Engineer: This site mixes exposed hydrophobic side chains with acids, lysines and asparagines, so a binder has to cover greasy surface without stranding the polar groups beside it. The target is a phosphoribosyltransferase domain-containing protein from unclassified Candidatus Altiarchaeales.

Target sequence: MRKKITAKLKSWTGIREACDKIGGKIINSGYKPDIIIAVARGGLVPAMNLSDILGIKDLVSIQVEHWGKTAEKDAKAKLKYNIDIFLPGRKVLIADDISDTGESFEVACEFIKNLNPGEIKTAAIHYVKTSRFKPDFYAETVDRTDEFIWIVYPWNIIEDTINLIEKLNISYSDTNKIKRELKENYGFIVDEKTLEKITAEMRRRC

Starting antibody Fv: VH: QVQLQQPGAEVVKPGASVRLSCKASGYTFAKRLMNWVKQRPGQGLEWIGNIHPKYSYVNHNEKFKSKATLTADTSSSTAYMQLSSLTSDDSAVYYCARTEPLLLALDYWGQGTTLTVSS VL: DVQMTQSPASLSVSVGETVTITCRASENVRISLAWYQQKQGKSPQLLVYAVDSLAAGVPSRFSGSGSGTQYSLKINSLQSEDFGSYYCQHADGGKFTFGSGTKLEIK

Predicted complex (target, then binder):
Amino acid sequence: MRKKITAKLKSWTGIREACDKIGGKIINSGYKPDIIIAVARGGLVPAMNLSDILGIKDLVSIQVEHWGKTAEKDAKAKLKYNIDIFLPGRKVLIADDISDTGESFEVACEFIKNLNPGEIKTAAIHYVKTSRFKPDFYAETVDRTDEFIWIVYPWNIIEDTINLIEKLNISYSDTNKIKRELKENYGFIVDEKTLEKITAEMRRRC
Amino acid sequence: QVQLQQPGAEVVKPGASVRLSCKASGYTFAKRLMNWVKQRPGQGLEWIGNIHPKYSYVNHNEKFKSKATLTADTSSSTAYMQLSSLTSDDSAVYYCARTEPLLLALDYWGQGTTLTVSS
Amino acid sequence: DVQMTQSPASLSVSVGETVTITCRASENVRISLAWYQQKQGKSPQLLVYAVDSLAAGVPSRFSGSGSGTQYSLKINSLQSEDFGSYYCQHADGGKFTFGSGTKLEIK
């Protein structure tokens, strides 16, 4: 029997508040980054918010590609593209949305370390307690000891809701039934207008 | 085609200096680290250092920091290594090799220059 | 700096045999582990990168594996063109370190 899934929808307002908390921790630590490196895609949002909060205009992104097509014990991640940037002596802040397994941070840190930065620190909105990579700065921990907590970020709401609906294995034709089943099975509350957009997208993909 | 061209041989006297060259073609020279590797007869590979041609920063194996000076000329797509105060211990084959940053490995190698330090 | 020790230093084998060459790192290596083949009188050539990924054109009889501080290159059904020297390599902080090397000779 798989663990119960509980899906938690995050609001844009809540995301900004989490980023304010991370920014405060960075300021209080005395760390003054020169450049922010976002791990695309999810890291773009906290990186942009921290750019504003910390007054750091130098922001670039890298993309980590996951090879998750096979059911293997060790999922691999690799950097997808080179970047042409001068990092020697610079103070780097690497940002992602969540440290889930920790692999994206490990790969990003290894790549950036080989560009000779002066210092690297890391930030994420969420730190899953079982992750093998603990960010230097984070807003909130996620404990999956008793249930699988699925964080649904606003930038992933369409894809994550589609995936949750597909796990229910029910007809897409009755939005009210889908809304009820999401709540009952996952504790996931989504308004009807948003759900109608998502089910329309599911039909368009067919 | 990526190519790294090196002179085949150099003969020099003890105590002198020599400048070895590595001419690159088939890729954007300025954007890749260029490495130098030493191999004495019958011996293994020793990494000497590398240079980023665009930004001109250098990484050294500490063993070679005072022996080898790395430079690059982006206008000619050529990397250089100057070896100073030559002794017989400097007699070796010297390779240049390009870093592929996505692989963190040396994906293309020159043919090597055989340096002979002889009195 | 990370030290890379290979074993064996040399090995005499026959065509058709299966060979395993080991590389031990003085510290944990995560993904930056590569293998090179050097035939007599030739430049080294990249064989494996990222622990277990084959470089372009490398036959499938070669395979890399390992984690932590222990890494291996395996050659199944050795061919006559496989004789030569083999080196592991790690990259850290923009610096490269080669292993001590393994010479593969005809028995």

How should I read the results?

Analyst: Every structure and outcome here is predicted, and none is measured. H: and L: mark the antibody's heavy and light chains, numbered sequentially, and unprefixed residues are the target's. Each design is built on the best so far, the incumbent, and compared with it.

Engineer: The first design changes H:Arg32 to Met, H:Pro101 to Tyr and H:Leu102 to Thr. The arginine has no steady contact, the proline rests on Asn82, and the leucine lies against Leu79, Tyr81 and Asn82. What happens?

Analyst: It outperforms the start in silico and becomes the incumbent. H:Tyr101, in CDR-H3, packs against Leu79, Asn82, Phe111 and Leu115 and hydrogen-bonds to the backbone of Phe111 and Ile112. H:Thr102 keeps the leucine's partners, and H:Met32 grazes Asn82. H:Leu104 and L:Ile31 gain Phe111, while L:Asp52 loses its salt bridge to Lys76. A ring with a polar tip plausibly suits this spot, but the mutations share the credit.

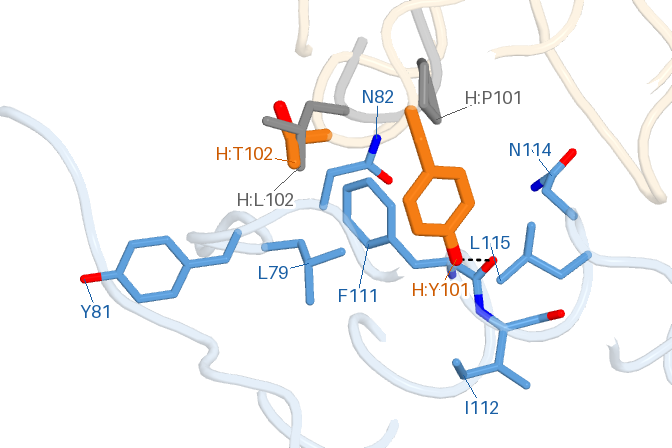
H:Pro101 to Tyr and H:Leu102 to Thr near Leu79, Asn82 and Phe111, with old side chains gray, new ones orange and target residues blue. Dashes in these pictures mark polar contacts in a single prediction; a bond that most other predictions lack is treated as absent in the text.

Engineer: What about L:Gly93 to Lys in CDR-L3? The glycine's backbone hydrogen-bonds to Asn114 and Asn116.

Analyst: Predicted binding is stronger, and the lysine is carried forward. The backbone bonds survive, and the side chain packs against Lys113. Since both are positive, any benefit there probably comes from their hydrocarbon stems.

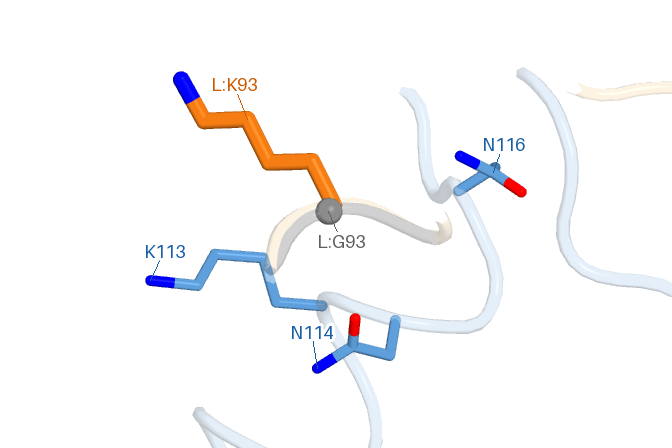
L:Gly93 to Lys, with Lys113, Asn114 and Asn116.

Engineer: H:Glu100 hydrogen-bonds to Asn82. How does H:Glu100 to Ser fare?

Analyst: It underperforms in silico. Serine makes no lasting contact, and neighboring H:Tyr101 loses Leu79 and its bond to the Phe111 backbone. Glutamate's longer reach may help hold the loop in position.

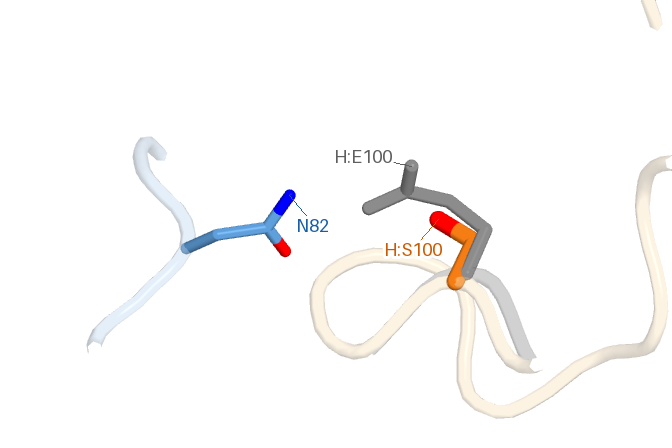
H:Glu100 to Ser, beside Asn82.

Engineer: In CDR-H2, H:Tyr55 hydrogen-bonds to Asp84 and lies on Ile85 and Phe86. And with H:Tyr55 to Asn?

Analyst: Predicted binding weakens. Asparagine keeps only Phe86, and the pose shifts. H:His52 picks up Pro88 and Asn116, and H:Lys54 meets Phe86 but loses its salt bridge to Asp84. H:Tyr57 comes off Phe86, and H:Tyr101 off Leu79. Asparagine seems too short to span the acid and the hydrophobic patch together.

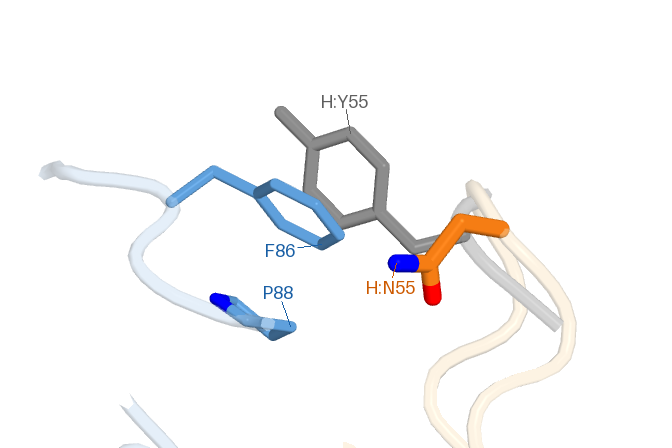
H:Tyr55 to Asn near Phe86 and Pro88, with the old binder laid onto the new pose.

Engineer: Now take H:Tyr55 to Phe, L:Ser32 to Pro and L:Tyr49 to His. H:Tyr55 has those same partners, the serine's backbone bonds to Glu110, and the framework tyrosine just brushes Lys78.

Analyst: This design underperforms by a wide margin in silico. No reliable pose emerges, so there are no new contacts to read. Phenylalanine lacks the hydroxyl to bond with Asp84, and proline lacks a backbone NH. Either could matter, as could the histidine.

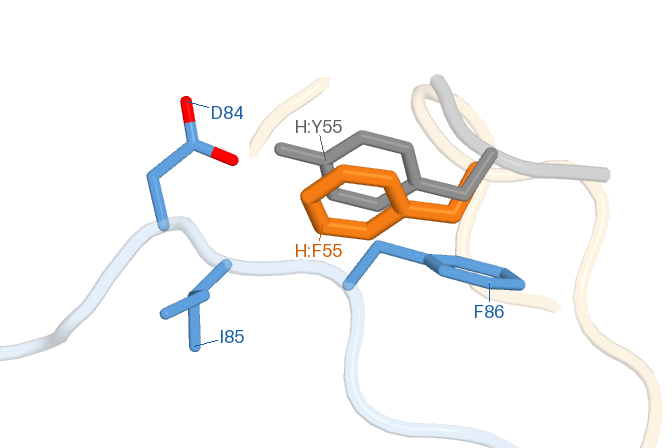
H:Tyr55 to Phe, laid onto the earlier pose beside Asp84, Ile85 and Phe86.

Engineer: L:Gly94 makes a backbone hydrogen bond to Asn114. What does L:Gly94 to Arg do?

Analyst: Predicted binding is far weaker, and the antibody finds no convincing placement. This time a single mutation is responsible. The loop may need glycine's flexibility, or may accommodate a long side chain poorly.

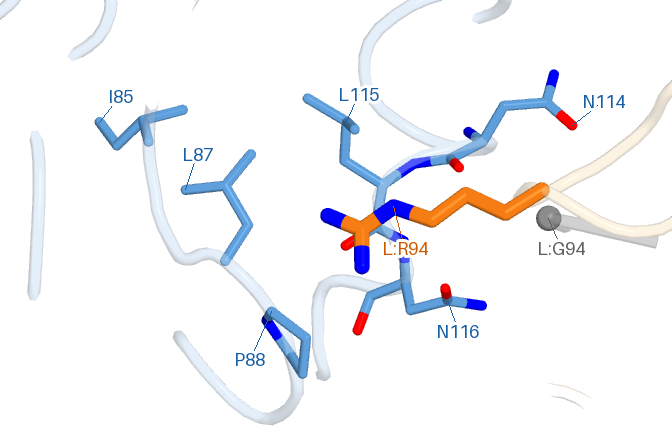
L:Gly94 to Arg, laid onto the earlier pose near Asn114, Leu115 and Asn116.

Engineer: And H:Tyr57 to Phe, where the tyrosine sits against Phe86 and Pro88?

Analyst: The design underperforms in silico. Phenylalanine keeps both partners and adds Asn116, so the contacts don't explain the drop. The hydroxyl may contribute in a way they don't capture.

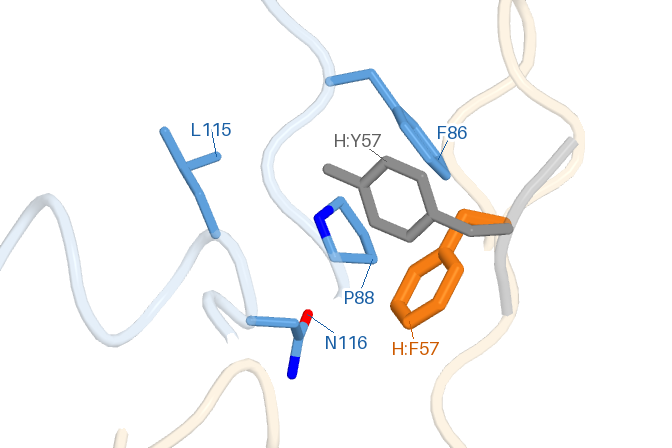
H:Tyr57 to Phe, with Phe86, Pro88 and Asn116.

Engineer: H:Asn59 hydrogen-bonds to Asn116. Suppose we change H:Asn59 to Ser.

Analyst: Weaker binding is predicted. Serine still bonds to Asn116, which H:Tyr57 now touches too, and L:Arg30 is no longer close to the like-charged Arg132. However, L:Lys93 loses its backbone bond to Asn116. The longer amide perhaps positions Asn116 so that both chains can hold it.

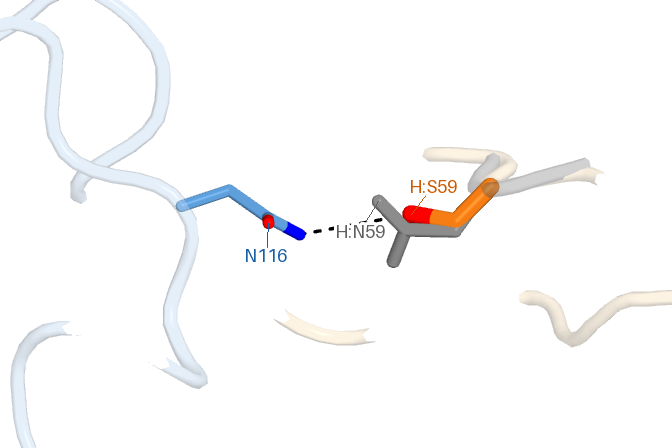
H:Asn59 to Ser, beside Asn116.

Engineer: What about H:Tyr55 to His, at the position touching Asp84, Ile85 and Phe86?

Analyst: It underperforms the incumbent in silico. Histidine retains only Phe86, the H:Lys54 salt bridge goes, and H:Tyr101 loses Leu79 and its Phe111 backbone bond. New contacts from H:Tyr57 to Asn116, and from L:Ala50 and L:Asp52 to Lys78, don't compensate. A smaller polar ring apparently cannot match tyrosine's reach.

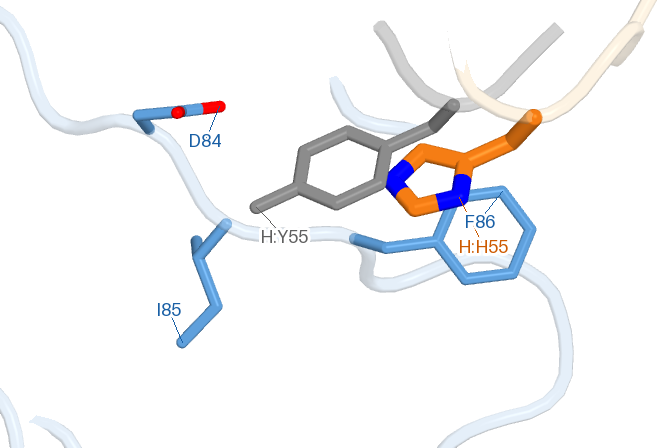
H:Tyr55 to His, with Asp84, Ile85 and Phe86.

Engineer: Consider H:Leu104 to Phe, L:Ser53 to Thr and L:His90 to Thr. The leucine packs against Phe111 and Asn114, the serine grazes Trp67, and the histidine grazes Glu110.

Analyst: Together they weaken predicted binding. Phenylalanine keeps the leucine's partners, and neither threonine holds a contact. H:Thr102 gains Phe111 and H:Tyr57 gains Asn116, but H:Tyr55 loses Asp84 and Ile85, and H:Tyr101 loses Leu79. The bulkier ring might nudge the heavy chain, though no mutation is isolated.

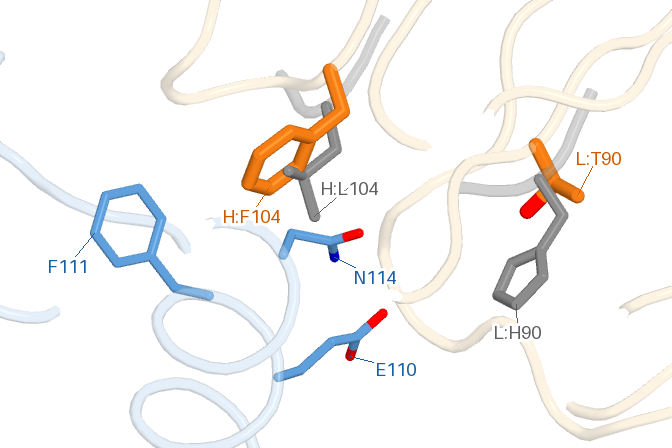
H:Leu104 to Phe and L:His90 to Thr, with Glu110, Phe111 and Asn114.

Engineer: L:Ala50, in CDR-L2, has no steady contact. How does L:Ala50 to Leu turn out?

Analyst: It outperforms in silico and takes over as incumbent. Leucine reaches Lys78 and Phe111, while L:Ile31 and L:Ser32 lose backbone bonds to Glu110. Covering the phenyl ring and the lysine's stem seems worth more than those bonds.

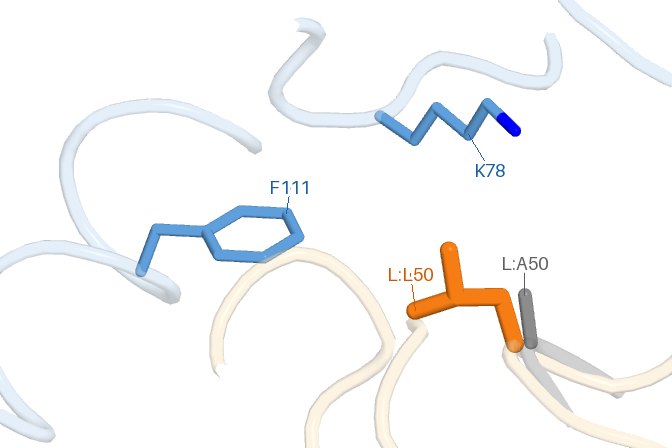
L:Ala50 to Leu, with Lys78 and Phe111.

Engineer: Take H:Tyr101 to Pro, H:Thr102 to Pro and L:Lys93 to Gly. The tyrosine touches Leu79, Asn82, Phe111 and Leu115 and bonds to the Phe111 and Ile112 backbone. The threonine now meets Tyr81 and Asn82, and the lysine's backbone bonds to Asn114 and Asn116.

Analyst: Predicted binding is much weaker. H:Pro101 touches only Asn82 and Phe111, without hydrogen bonds. H:Pro102 meets Leu79, Asn82 and Phe111, and L:Gly93 keeps the backbone bonds. H:Leu104 and L:Ile31 lose Phe111, and L:Arg30 loses Glu110. Removing the tyrosine is a likely cause, but adjacent prolines also constrain the loop, and glycine has already fared worse than lysine at L:93.

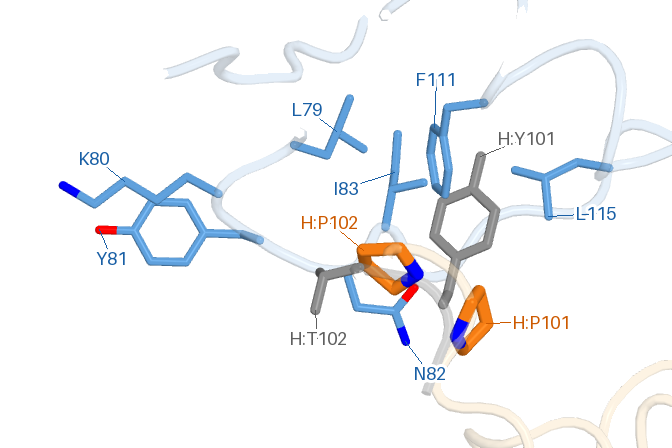
H:Tyr101 to Pro and H:Thr102 to Pro, near Leu79, Asn82, Phe111 and Leu115.

Engineer: How about H:Tyr57 to Lys, L:Ile31 to Leu and L:Gly94 to Glu? The tyrosine covers Phe86 and Pro88, the isoleucine covers Val107, Glu110 and Phe111, and the glycine bonds to Asn114.

Analyst: That combination underperforms heavily in silico. Lysine and leucine keep the old partners, and glutamate keeps a backbone bond to Asn114 while pressing on Leu115 and Asn116. H:Tyr101 gains Asn114 and L:Lys93 packs on Asn116, but H:Asn59 loses its bond to Asn116, and H:Tyr55 loses Asp84 and Ile85. Crowding at L:94 would fit the arginine result, although the other mutations may contribute.

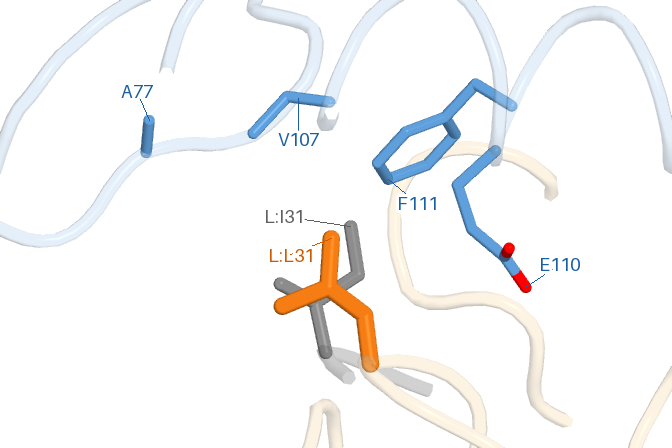
L:Ile31 to Leu, with Val107, Glu110 and Phe111.

Engineer: And H:Tyr57 to Ala alone, replacing the ring that lies on Phe86 and Pro88?

Analyst: Predicted binding falls below the incumbent's. Alanine only skims Phe86, and L:Lys93 loses its bond to Asn116. Lost packing probably matters, yet the phenylalanine result suggests a ring alone is not enough.

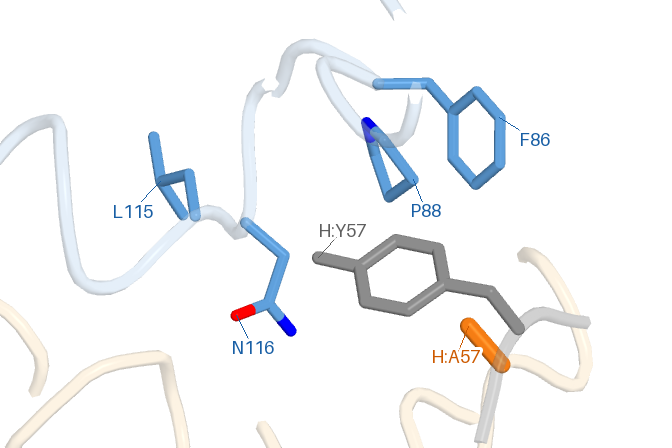
H:Tyr57 to Ala, with Phe86, Pro88 and Asn116.

Engineer: Which design is best overall?

Analyst: The one carrying H:Arg32 to Met, H:Pro101 to Tyr, H:Leu102 to Thr, L:Gly93 to Lys and L:Ala50 to Leu. It far outperforms the start in silico, with a confidently modelled interface, although L:Lys93 no longer packs against Lys113.

Final sequences: VH: QVQLQQPGAEVVKPGASVRLSCKASGYTFAKMLMNWVKQRPGQGLEWIGNIHPKYSYVNHNEKFKSKATLTADTSSSTAYMQLSSLTSDDSAVYYCARTEYTLLALDYWGQGTTLTVSS VL: DVQMTQSPASLSVSVGETVTITCRASENVRISLAWYQQKQGKSPQLLVYLVDSLAAGVPSRFSGSGSGTQYSLKINSLQSEDFGSYYCQHADKGKFTFGSGTKLEIK

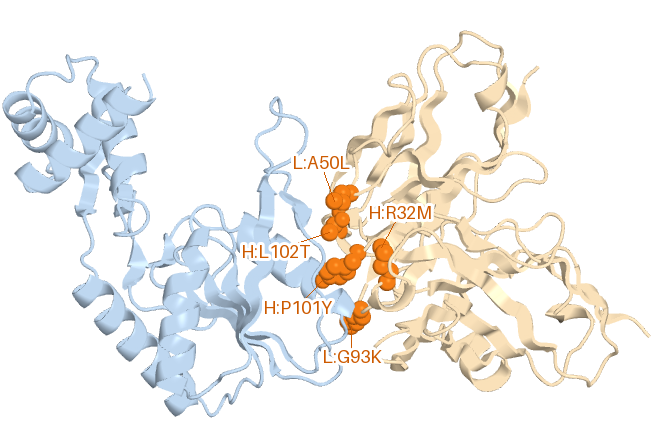
The final complex, with the target pale blue, the binder pale orange and side chains that differ from the start as orange spheres.

Engineer: So what does this target want from a binder?

Analyst: The predictions favor hydrophobic cover around Phe111, from H:Tyr101, H:Leu104, L:Ile31 and L:Leu50, with the tyrosine also bonding to the target's backbone. Along Asp84 to Pro88 they favor tyrosines at H:55 and H:57. Long polar side chains do better than serine at H:Glu100, facing Asn82, and H:Asn59, facing Asn116. CDR-L3 holds Asn114 and Asn116 through its backbone, with lysine preferred at L:93 and glycine at L:94. Salt bridges join H:Lys54 to Asp84, L:Arg30 to Glu106 and L:Asp92 to Lys113, though none is tested directly. The predictions argue against shrinking the CDR-H2 tyrosines, putting a long charged side chain at L:94, or gaining contacts elsewhere at the cost of the hold on Asp84 and Asn116.